Biochemist: The target is a serine aminopeptidase S33 domain-containing protein from Capnocytophaga, possibly just one domain of it. What site does our 91-residue minibinder cover?

Target: MKRILISLFLMTSIVANAKTEPIEIQGAVGKLRGVLTTPDNFNQKKIPVVIMFHGFTGNINEKINITIAETLAKEGIASVRFDFNGHGKSDGDFEKMSLDNELEDARRIVQYVEQLPFVSKIGIYGHSQGGLISILLSSELGKSKNQGSGNASSSSYHSR

Starting binder: MSVSAPVTTDPEEVLERVRADPNLVVNASVQDDDDGGRRVFYLGSELRGPGSDEERERLELLAAEIVIVALRLADDEDALDAFVERLLARL

Predicted structure:
């Protein structure tokens, strides 16, 4: 797998506190296409980065993903989000997408972010099926301190 | 109804908002990176059942708030662990 350099160019209408630029890496099936969103006047200081995983049939341009990315940028936090294989502008066929090849895409996205020169911390967020991907990544790393799910109307579960 | 509240970075306010939404399911995990103790926070969320546009907007704001709080607590192992424990238990 080869890393793709972050494009310098801002390509979208940016709210006051964020700049967004296209990025591309090699995924499990083909190229993954996404965006890096950074705070305005970000000068390559070490800052936190959030990796965002979209849900089943989703893409990086859904309102939830844009809202979260813009909110993070206002708080000084960068974000990285890619369309999974078979979704949005990434390579692959939706009908051939599987949990296994999305998980491999996710591993490559994490590796990409780990190599960015300005990362101080990594958060991983997933919506819906992207949330399942994020928790599966957590499980396979094997060093979880807290893990589980909760809701307002039932008993909670977590393990260390 | 549609008036967005400002984003909060107060852990107690975030936990109250999570508790107030019975349809939000949250999954979370925290891990240390092998290379130097860099903490990685994993969060999954989804709305239980079909949601209105208003419920989806609230989820979007709440998801951002949870992530921001978790990242700001990441350098304090005890504080982050406590926040995640309460988040999962909806205390």
């Amino acid at each position: 797998m080869k890393r793709i350099l972050i494009s310098l160019f801002l390509m979208t209408s940016i709210v006051a506190n964020a700049k967004t630029e296209p990025i591309e890496i090699q995924g499990a099936v083909g190229k993954l296409r996404g965006v890096l969103t950074t705070p305005d006047n970000f000068n390559q200081k070490k800052i936190p980065v959030v990796i965002m995983f979209h849900g089943f049939t989703g893409n990086i341009n859904e309102k939830i993903n844009i809202t979260i990315a813009e909110t993070l940028a206002k708080e000084g936090i960068a974000s990285v989000r890619f369309d999974f294989n078979g979704h949005g502008k990434s390579d692959g066929d939706f009908e051939k997408m599987s949990l296994d090849n999305e998980l491999e895409d996710a591993r490559r996205i994490v590796q990409y972010v780990e190599q960015l020169p300005f990362v101080s911390k990594i958060g991983i967020y997933g919506h819906s099926q992207g949330g399942l991907i994020s928790i599966l990544l957590s499980s396979e790393l094997g060093k979880s301190k807290n893990q589980g799910s909760g809701n307002a109307s039932s008993s909670s579960y977590h393990s260390r | 109804m549609s008036v967005s509240a400002p984003v909060t970075t107060d852990p107690e306010e975030v936990l109250e908002r999570v508790r107030a939404d019975p349809n939000l399911v949250v999954n979370a995990s925290v891990q240390d990176d092998d290379d130097g103790g860099r903490r990685v926070f994993y969060l999954g969320s989804e709305l239980r059942g079909p949601g209105s546009d208003e419920e989806r907007e609230r989820l979007e704001l709440l998801a951002a708030e949870i992530v921001i709080v978790a990242l700001r607590l990441a350098d304090d192992e005890d504080a982050l662990d406590a926040f995640v424990e309460r988040l999962l238990a909806r205390l």

Structural biologist: A binder strand pairs with the target's strand at Ile124 to Gly126. One binder helix lies against the target's Ile64, Ile68, Leu72 and Ile77, and a loop reaches its Ser138. All the structures and outcomes here are a model's predictions, not laboratory measurements.

Biochemist: How does T9P+L71P compare with the start?

Structural biologist: It is predicted to bind far worse. In the binder's helix, Leu71 rests against the target's Pro48 and Ile77; proline keeps only Ile77 and probably disrupts the helix. Loop residue 9 also loses a faint contact with the target's Glu75, and the pose shifts, so either proline could contribute.

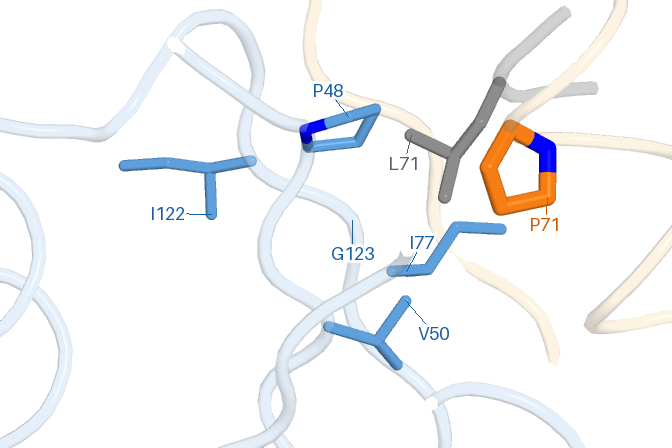
L71P near Pro48 and Ile77, with the old side chain gray, the new one orange and target residues blue. Dashes in these pictures mark polar contacts in a single prediction; some don't hold up in repeat predictions, and the text doesn't count them.

Biochemist: What about E60Q+L71P?

Structural biologist: The calculation strongly disfavors it and finds no reliable pose. The binder's helical Glu60 originally touches the target's Lys63, Ile64 and Thr67, but I can't say what glutamine does here. Pro71 is the shared suspect in these two designs.

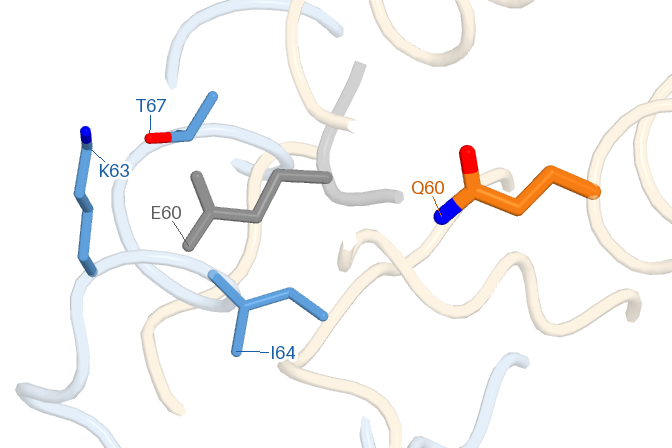
E60Q laid onto the earlier pose, beside the target's Lys63, Ile64 and Thr67.

Biochemist: And V30Q+D32A, in the binder's loop?

Structural biologist: The prediction is about level with the start. Ala32 still touches the target's Lys145 but gives up aspartate's salt bridge, while residue 30 only grazes the target either way. That bridge appears dispensable.

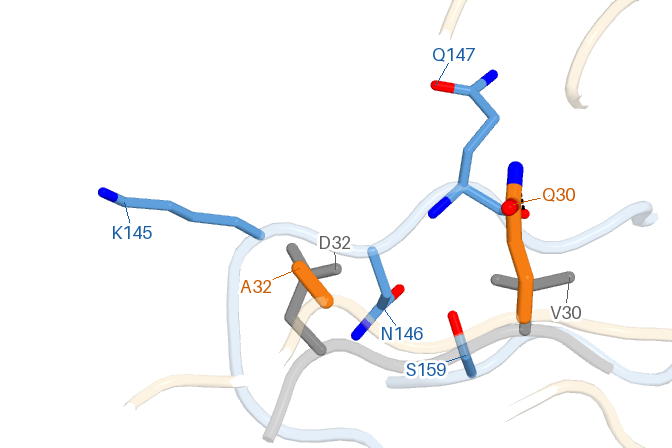
V30Q and D32A near the target's Lys145 and Asn146.

Biochemist: What does S29V+E60Q do?

Structural biologist: It comes out far behind in the prediction. The binder's loop residue Ser29 hydrogen-bonds to the target's Ser138 and Ser144, which valine's side chain cannot do. The binder adopts a different pose, with Gln60 touching the target's Ile64 and bonding to Tyr125. Losing the hydroxyl may be the problem, though the changes aren't separated.

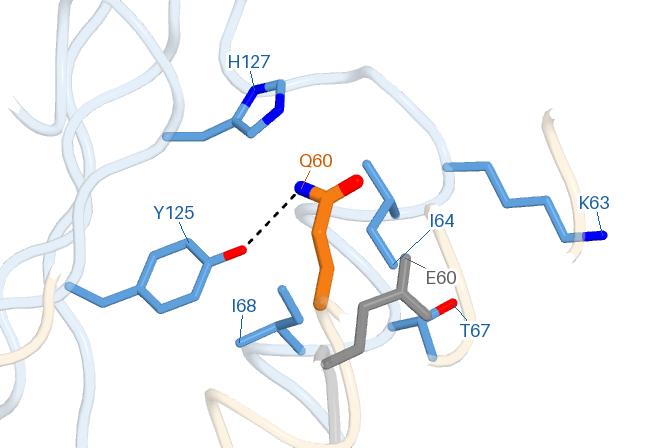
E60Q among the target's Ile64, Tyr125 and His127.

Biochemist: How about L24H+V84H?

Structural biologist: It is about as likely to bind as the start, by the model. Neither binder position, one in a loop and one in the last helix, holds a lasting target contact before or after. A pose shift brings the binder's Glu57 onto the target's Ile64 and takes the binder's Val67 off Tyr125.

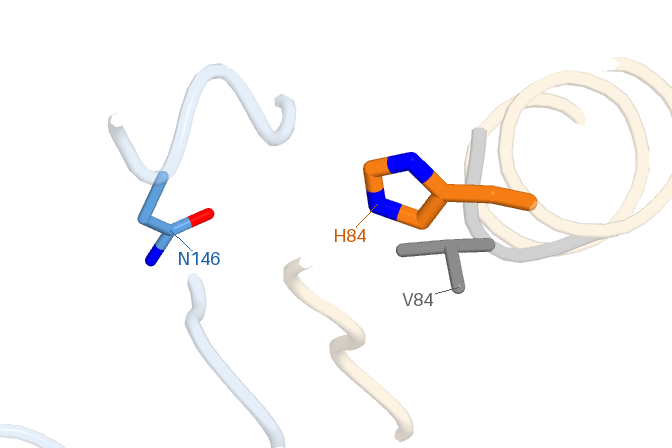
V84H with the target's Asn146.

Biochemist: And S29L+D81A?

Structural biologist: Predicted binding is much worse, with no dependable pose. The binder's Asp81, in the last helix, had no stable target contact, whereas Ser29 again loses its hydrogen-bonding hydroxyl. That strengthens the suspicion that a hydrophobic side chain suits this polar spot poorly.

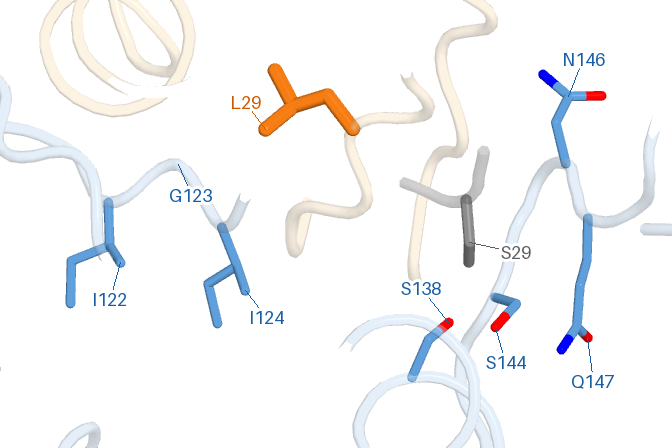
S29L laid onto the earlier pose, near the target's Ser138 and Ser144.

Biochemist: What happens with V7T+R38L?

Structural biologist: This design is much less likely to bind, by the model, which cannot place it with confidence. Both binder residues sit in loops, Val7 against the target's Thr71 and Arg38 against its Lys121. One becomes more polar and the other loses its charge, but the contacts don't reveal which matters.

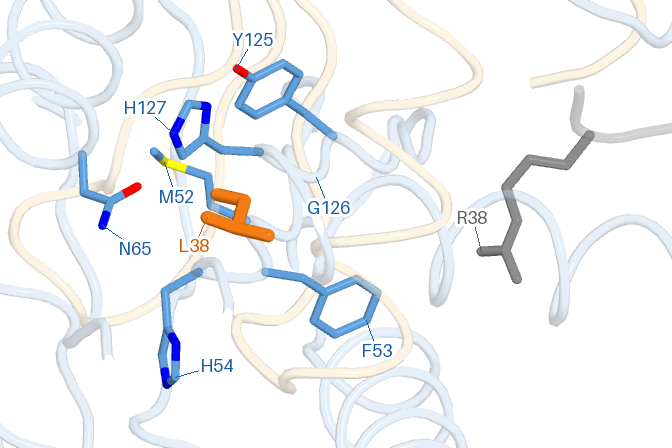
R38L laid onto the earlier pose, with the target's Phe53, His54 and Tyr125.

Biochemist: What about R19V+L71W?

Structural biologist: It falls behind the start in the prediction. Binder loop residue 19 makes no regular target contact in either form. Trp71 keeps the target's Pro48 and Ile77 and adds Lys121, yet the binder's Ser29 loses its bond to the target's Ser138. The large ring may fit less comfortably than leucine despite reaching further.

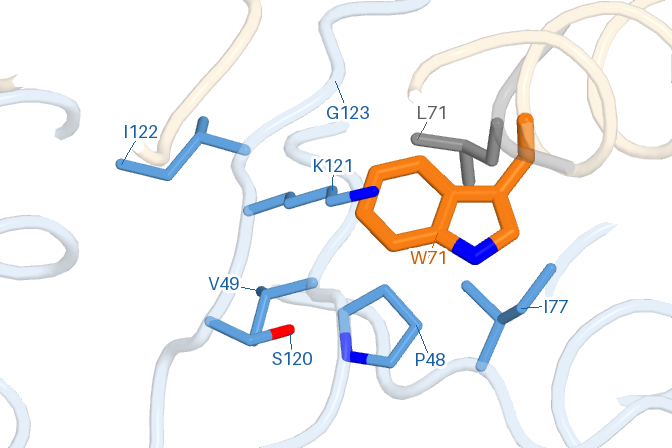
L71W beside the target's Pro48, Ile77 and Lys121.

Biochemist: How does R38S+L43I fare?

Structural biologist: The calculation has no real preference between it and the start. Ser38 lets go of the target's Lys121. In the binder's strand, Ile43 stops touching the target's Tyr125 but preserves the backbone hydrogen bonds to Ile124 and Gly126. The pose shifts and other contacts are traded, so neither lost side-chain contact looks essential.

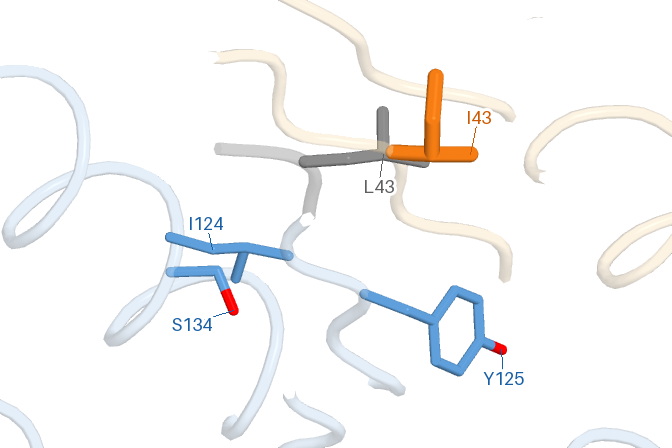
L43I near the target's Ile124 and Tyr125.

Biochemist: And R38V+L43E, at the same positions?

Structural biologist: That pair is heavily disfavored by the calculation, and no convincing pose emerges. Glutamate puts a charge where leucine lay against the target's Tyr125, and burying it could destabilize the strand pairing. Val38 may contribute too, since the design with leucine there also lacked a pose.

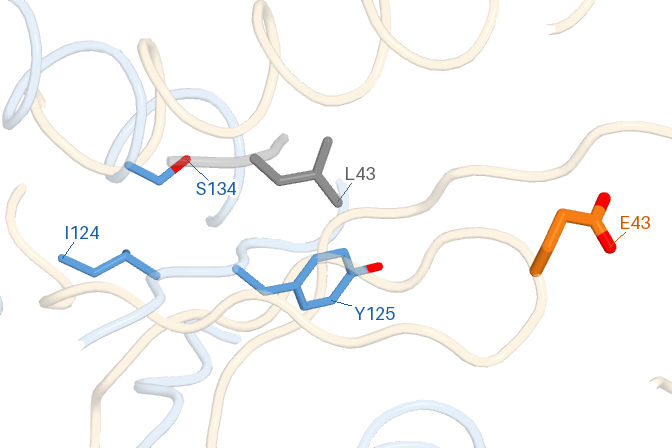
L43E laid onto the earlier pose, near the target's Ile124 and Tyr125.

Biochemist: What does L47P+E60Q give?

Structural biologist: It is predicted to bind better and becomes the best design so far. Binder loop residue 47 has no persistent target contact as leucine or proline. Gln60 stays on the target's Ile64, leaves Lys63 and Thr67, and now touches and hydrogen-bonds to His127. As the pose shifts, the binder's Arg39 gains a backbone bond to the target's Ile122, extending the strand pairing.

A neutral amide may suit this partly hydrophobic spot, and proline may stiffen the loop. Neither gets sole credit, but the earlier setbacks with E60Q now point more toward its partner changes.

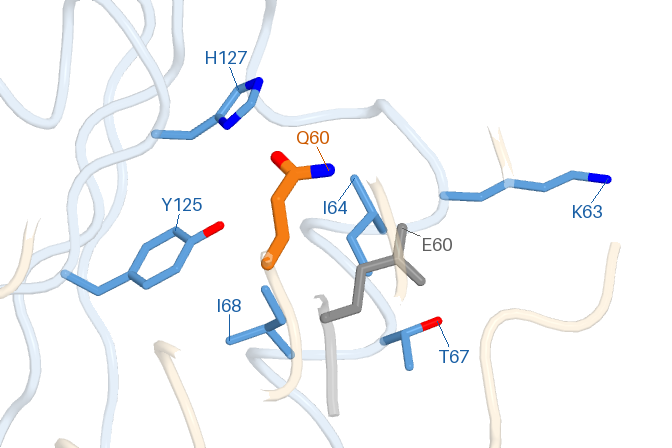
E60Q with the target's Ile64, Tyr125 and His127.

Biochemist: Carrying both forward, what about adding E46Y+L71D?

Structural biologist: The result is far behind in the prediction, without a trustworthy pose. The binder's loop residue Glu46 had touched the target's Ser128, and Leu71 its Pro48, Ile77 and Lys121. Aspartate is short, charged and poor in helices, so it probably suits that largely hydrophobic patch badly. Tyrosine's share is unknown.

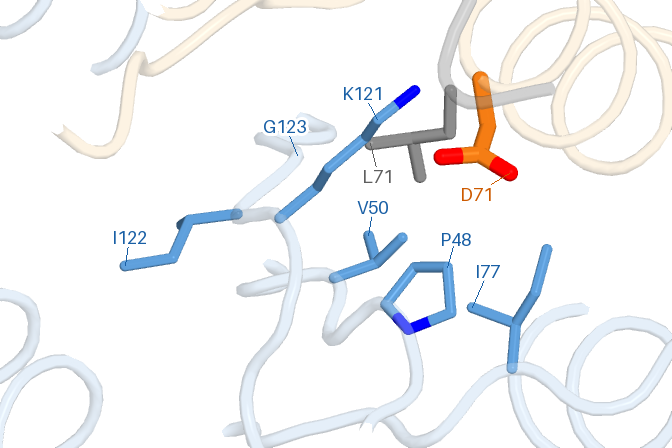
L71D near the target's Pro48, Ile77 and Lys121.

Biochemist: And A28H+L43F, on the same background?

Structural biologist: The calculation favors it, making it the best design so far. In the binder's loop, His28 reaches the target's Ser154, where alanine made no lasting contact. Phe43 keeps the backbone bond to the target's Ile124 but loses the one to Gly126, and the pose shifts. Histidine's reach may help, and phenylalanine keeps the strand hydrophobic, but the contacts don't fully explain the gain.

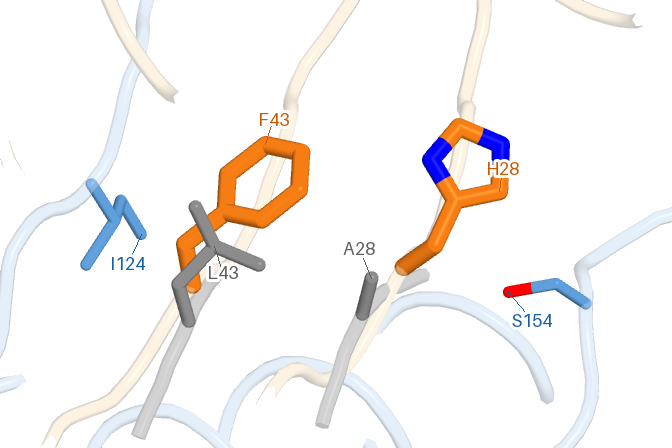
L43F and A28H with the target's Ile124 and Ser154.

Biochemist: With those included, how does T9P+L71P do?

Structural biologist: It is predicted to bind far worse than the best design so far, and its placement is uncertain. The changes remove the binder's Thr9, now resting on the target's Glu75, and Leu71 from against Pro48 and Ile77. The accumulated changes don't rescue this pair, and helix disruption remains a plausible cause.

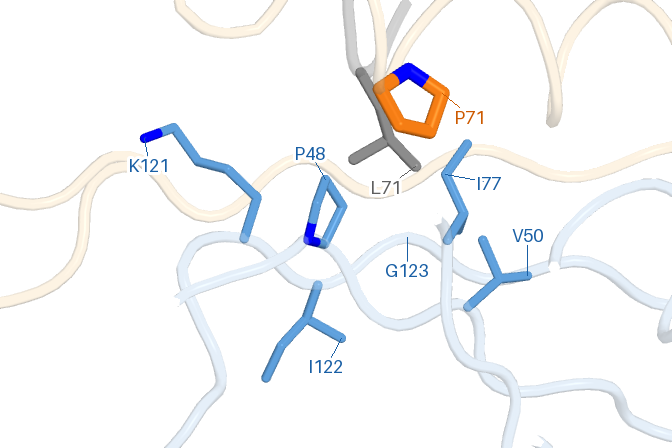
L71P near the target's Pro48, Val50 and Ile77.

Biochemist: What about V26G+L88F?

Structural biologist: By the model, it is far less likely to bind. Neither binder position engages the target consistently, before or after. The pose shifts, and at the target's Ser128 the binder loses Ser45's backbone bond while gaining a bond from Glu46. Glycine might loosen the loop, or phenylalanine crowd the last helix, but direct contacts offer no explanation.

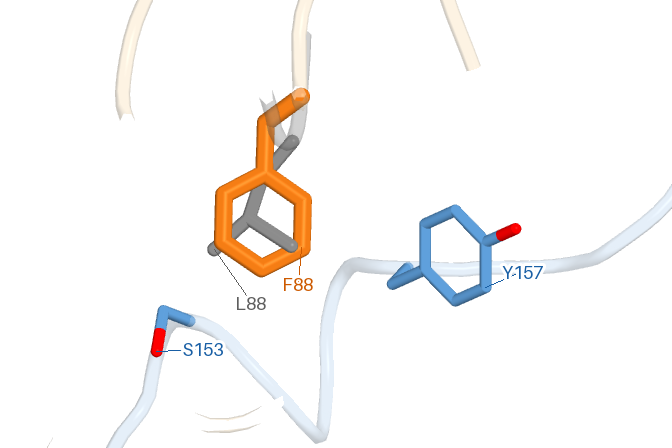
L88F with the target's Ser153 and Tyr157.

Biochemist: And Q60W+R90T?

Structural biologist: It comes out behind the best design so far in the prediction. There, Gln60 hydrogen-bonds to the target's Tyr125 and His127; tryptophan loses both bonds and lies against Lys63, Ile64 and Thr67. The pose shifts, again breaking the binder's Ser45 bond to the target's Ser128. Binder residue 90, in the last helix, has no sustained target contact either way, so replacing the amide is the likelier cause.

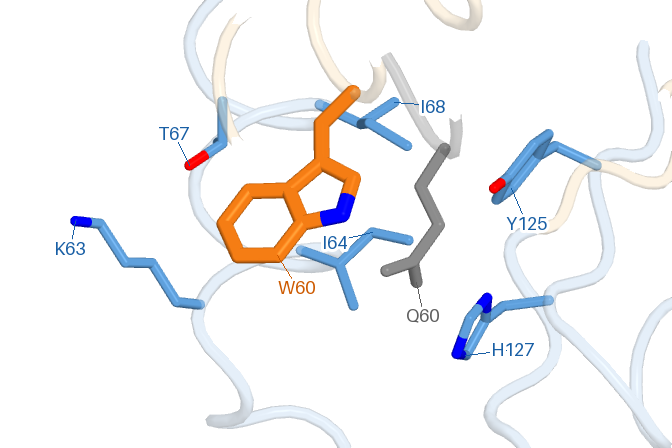
Q60W among the target's Lys63, Ile64, Thr67, Tyr125 and His127.

Biochemist: Which design is best overall?

Structural biologist: The one carrying A28H+L43F+L47P+E60Q. It is predicted to bind better than the start, with a confidently modelled interface.

Final binder: MSVSAPVTTDPEEVLERVRADPNLVVNHSVQDDDDGGRRVFYFGSEPRGPGSDEERERLQLLAAEIVIVALRLADDEDALDAFVERLLARL

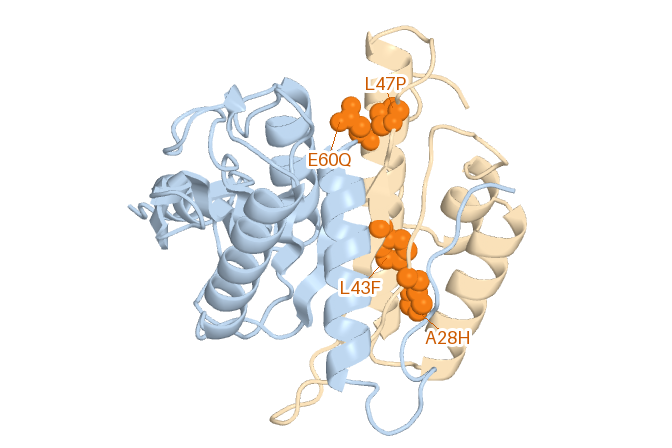
The final complex, with the target pale blue, the binder pale orange and side chains that differ from the start as orange spheres.

Biochemist: So what does this target want from a binder?

Structural biologist: The predictions favor a paired strand flanked by a well-packed helix. Binder residues 39, 41, 43 and 45 make backbone bonds along the target from Ile122 to Ser128, while the binder's aromatic Tyr42 covers the target's Ile124, Leu137 and Leu141. Position 43 accepts hydrophobic leucine, isoleucine or phenylalanine.

In the binder's helix, they favor glutamine at 60, bonding to the target's Tyr125 and His127, and leucine at 71, against its Pro48 and Ile77. The binder's Val67 and Ile68 add hydrophobic packing, and its Arg72 and Asp75 form salt bridges with the target's Glu75 and Lys121, though none of these four was varied. In the binder's loops, the favored design has Pro47 against the target's His127 and His28 against its Ser154, and retains Ser29.

The calculations disfavor designs with proline, aspartate or tryptophan at binder position 71, glutamate at 43, tryptophan at 60, or valine or leucine at 29 or 38. They also caution against changes like V26G+L88F that make no direct contact. Because every change came paired with another, each individual preference remains an inference.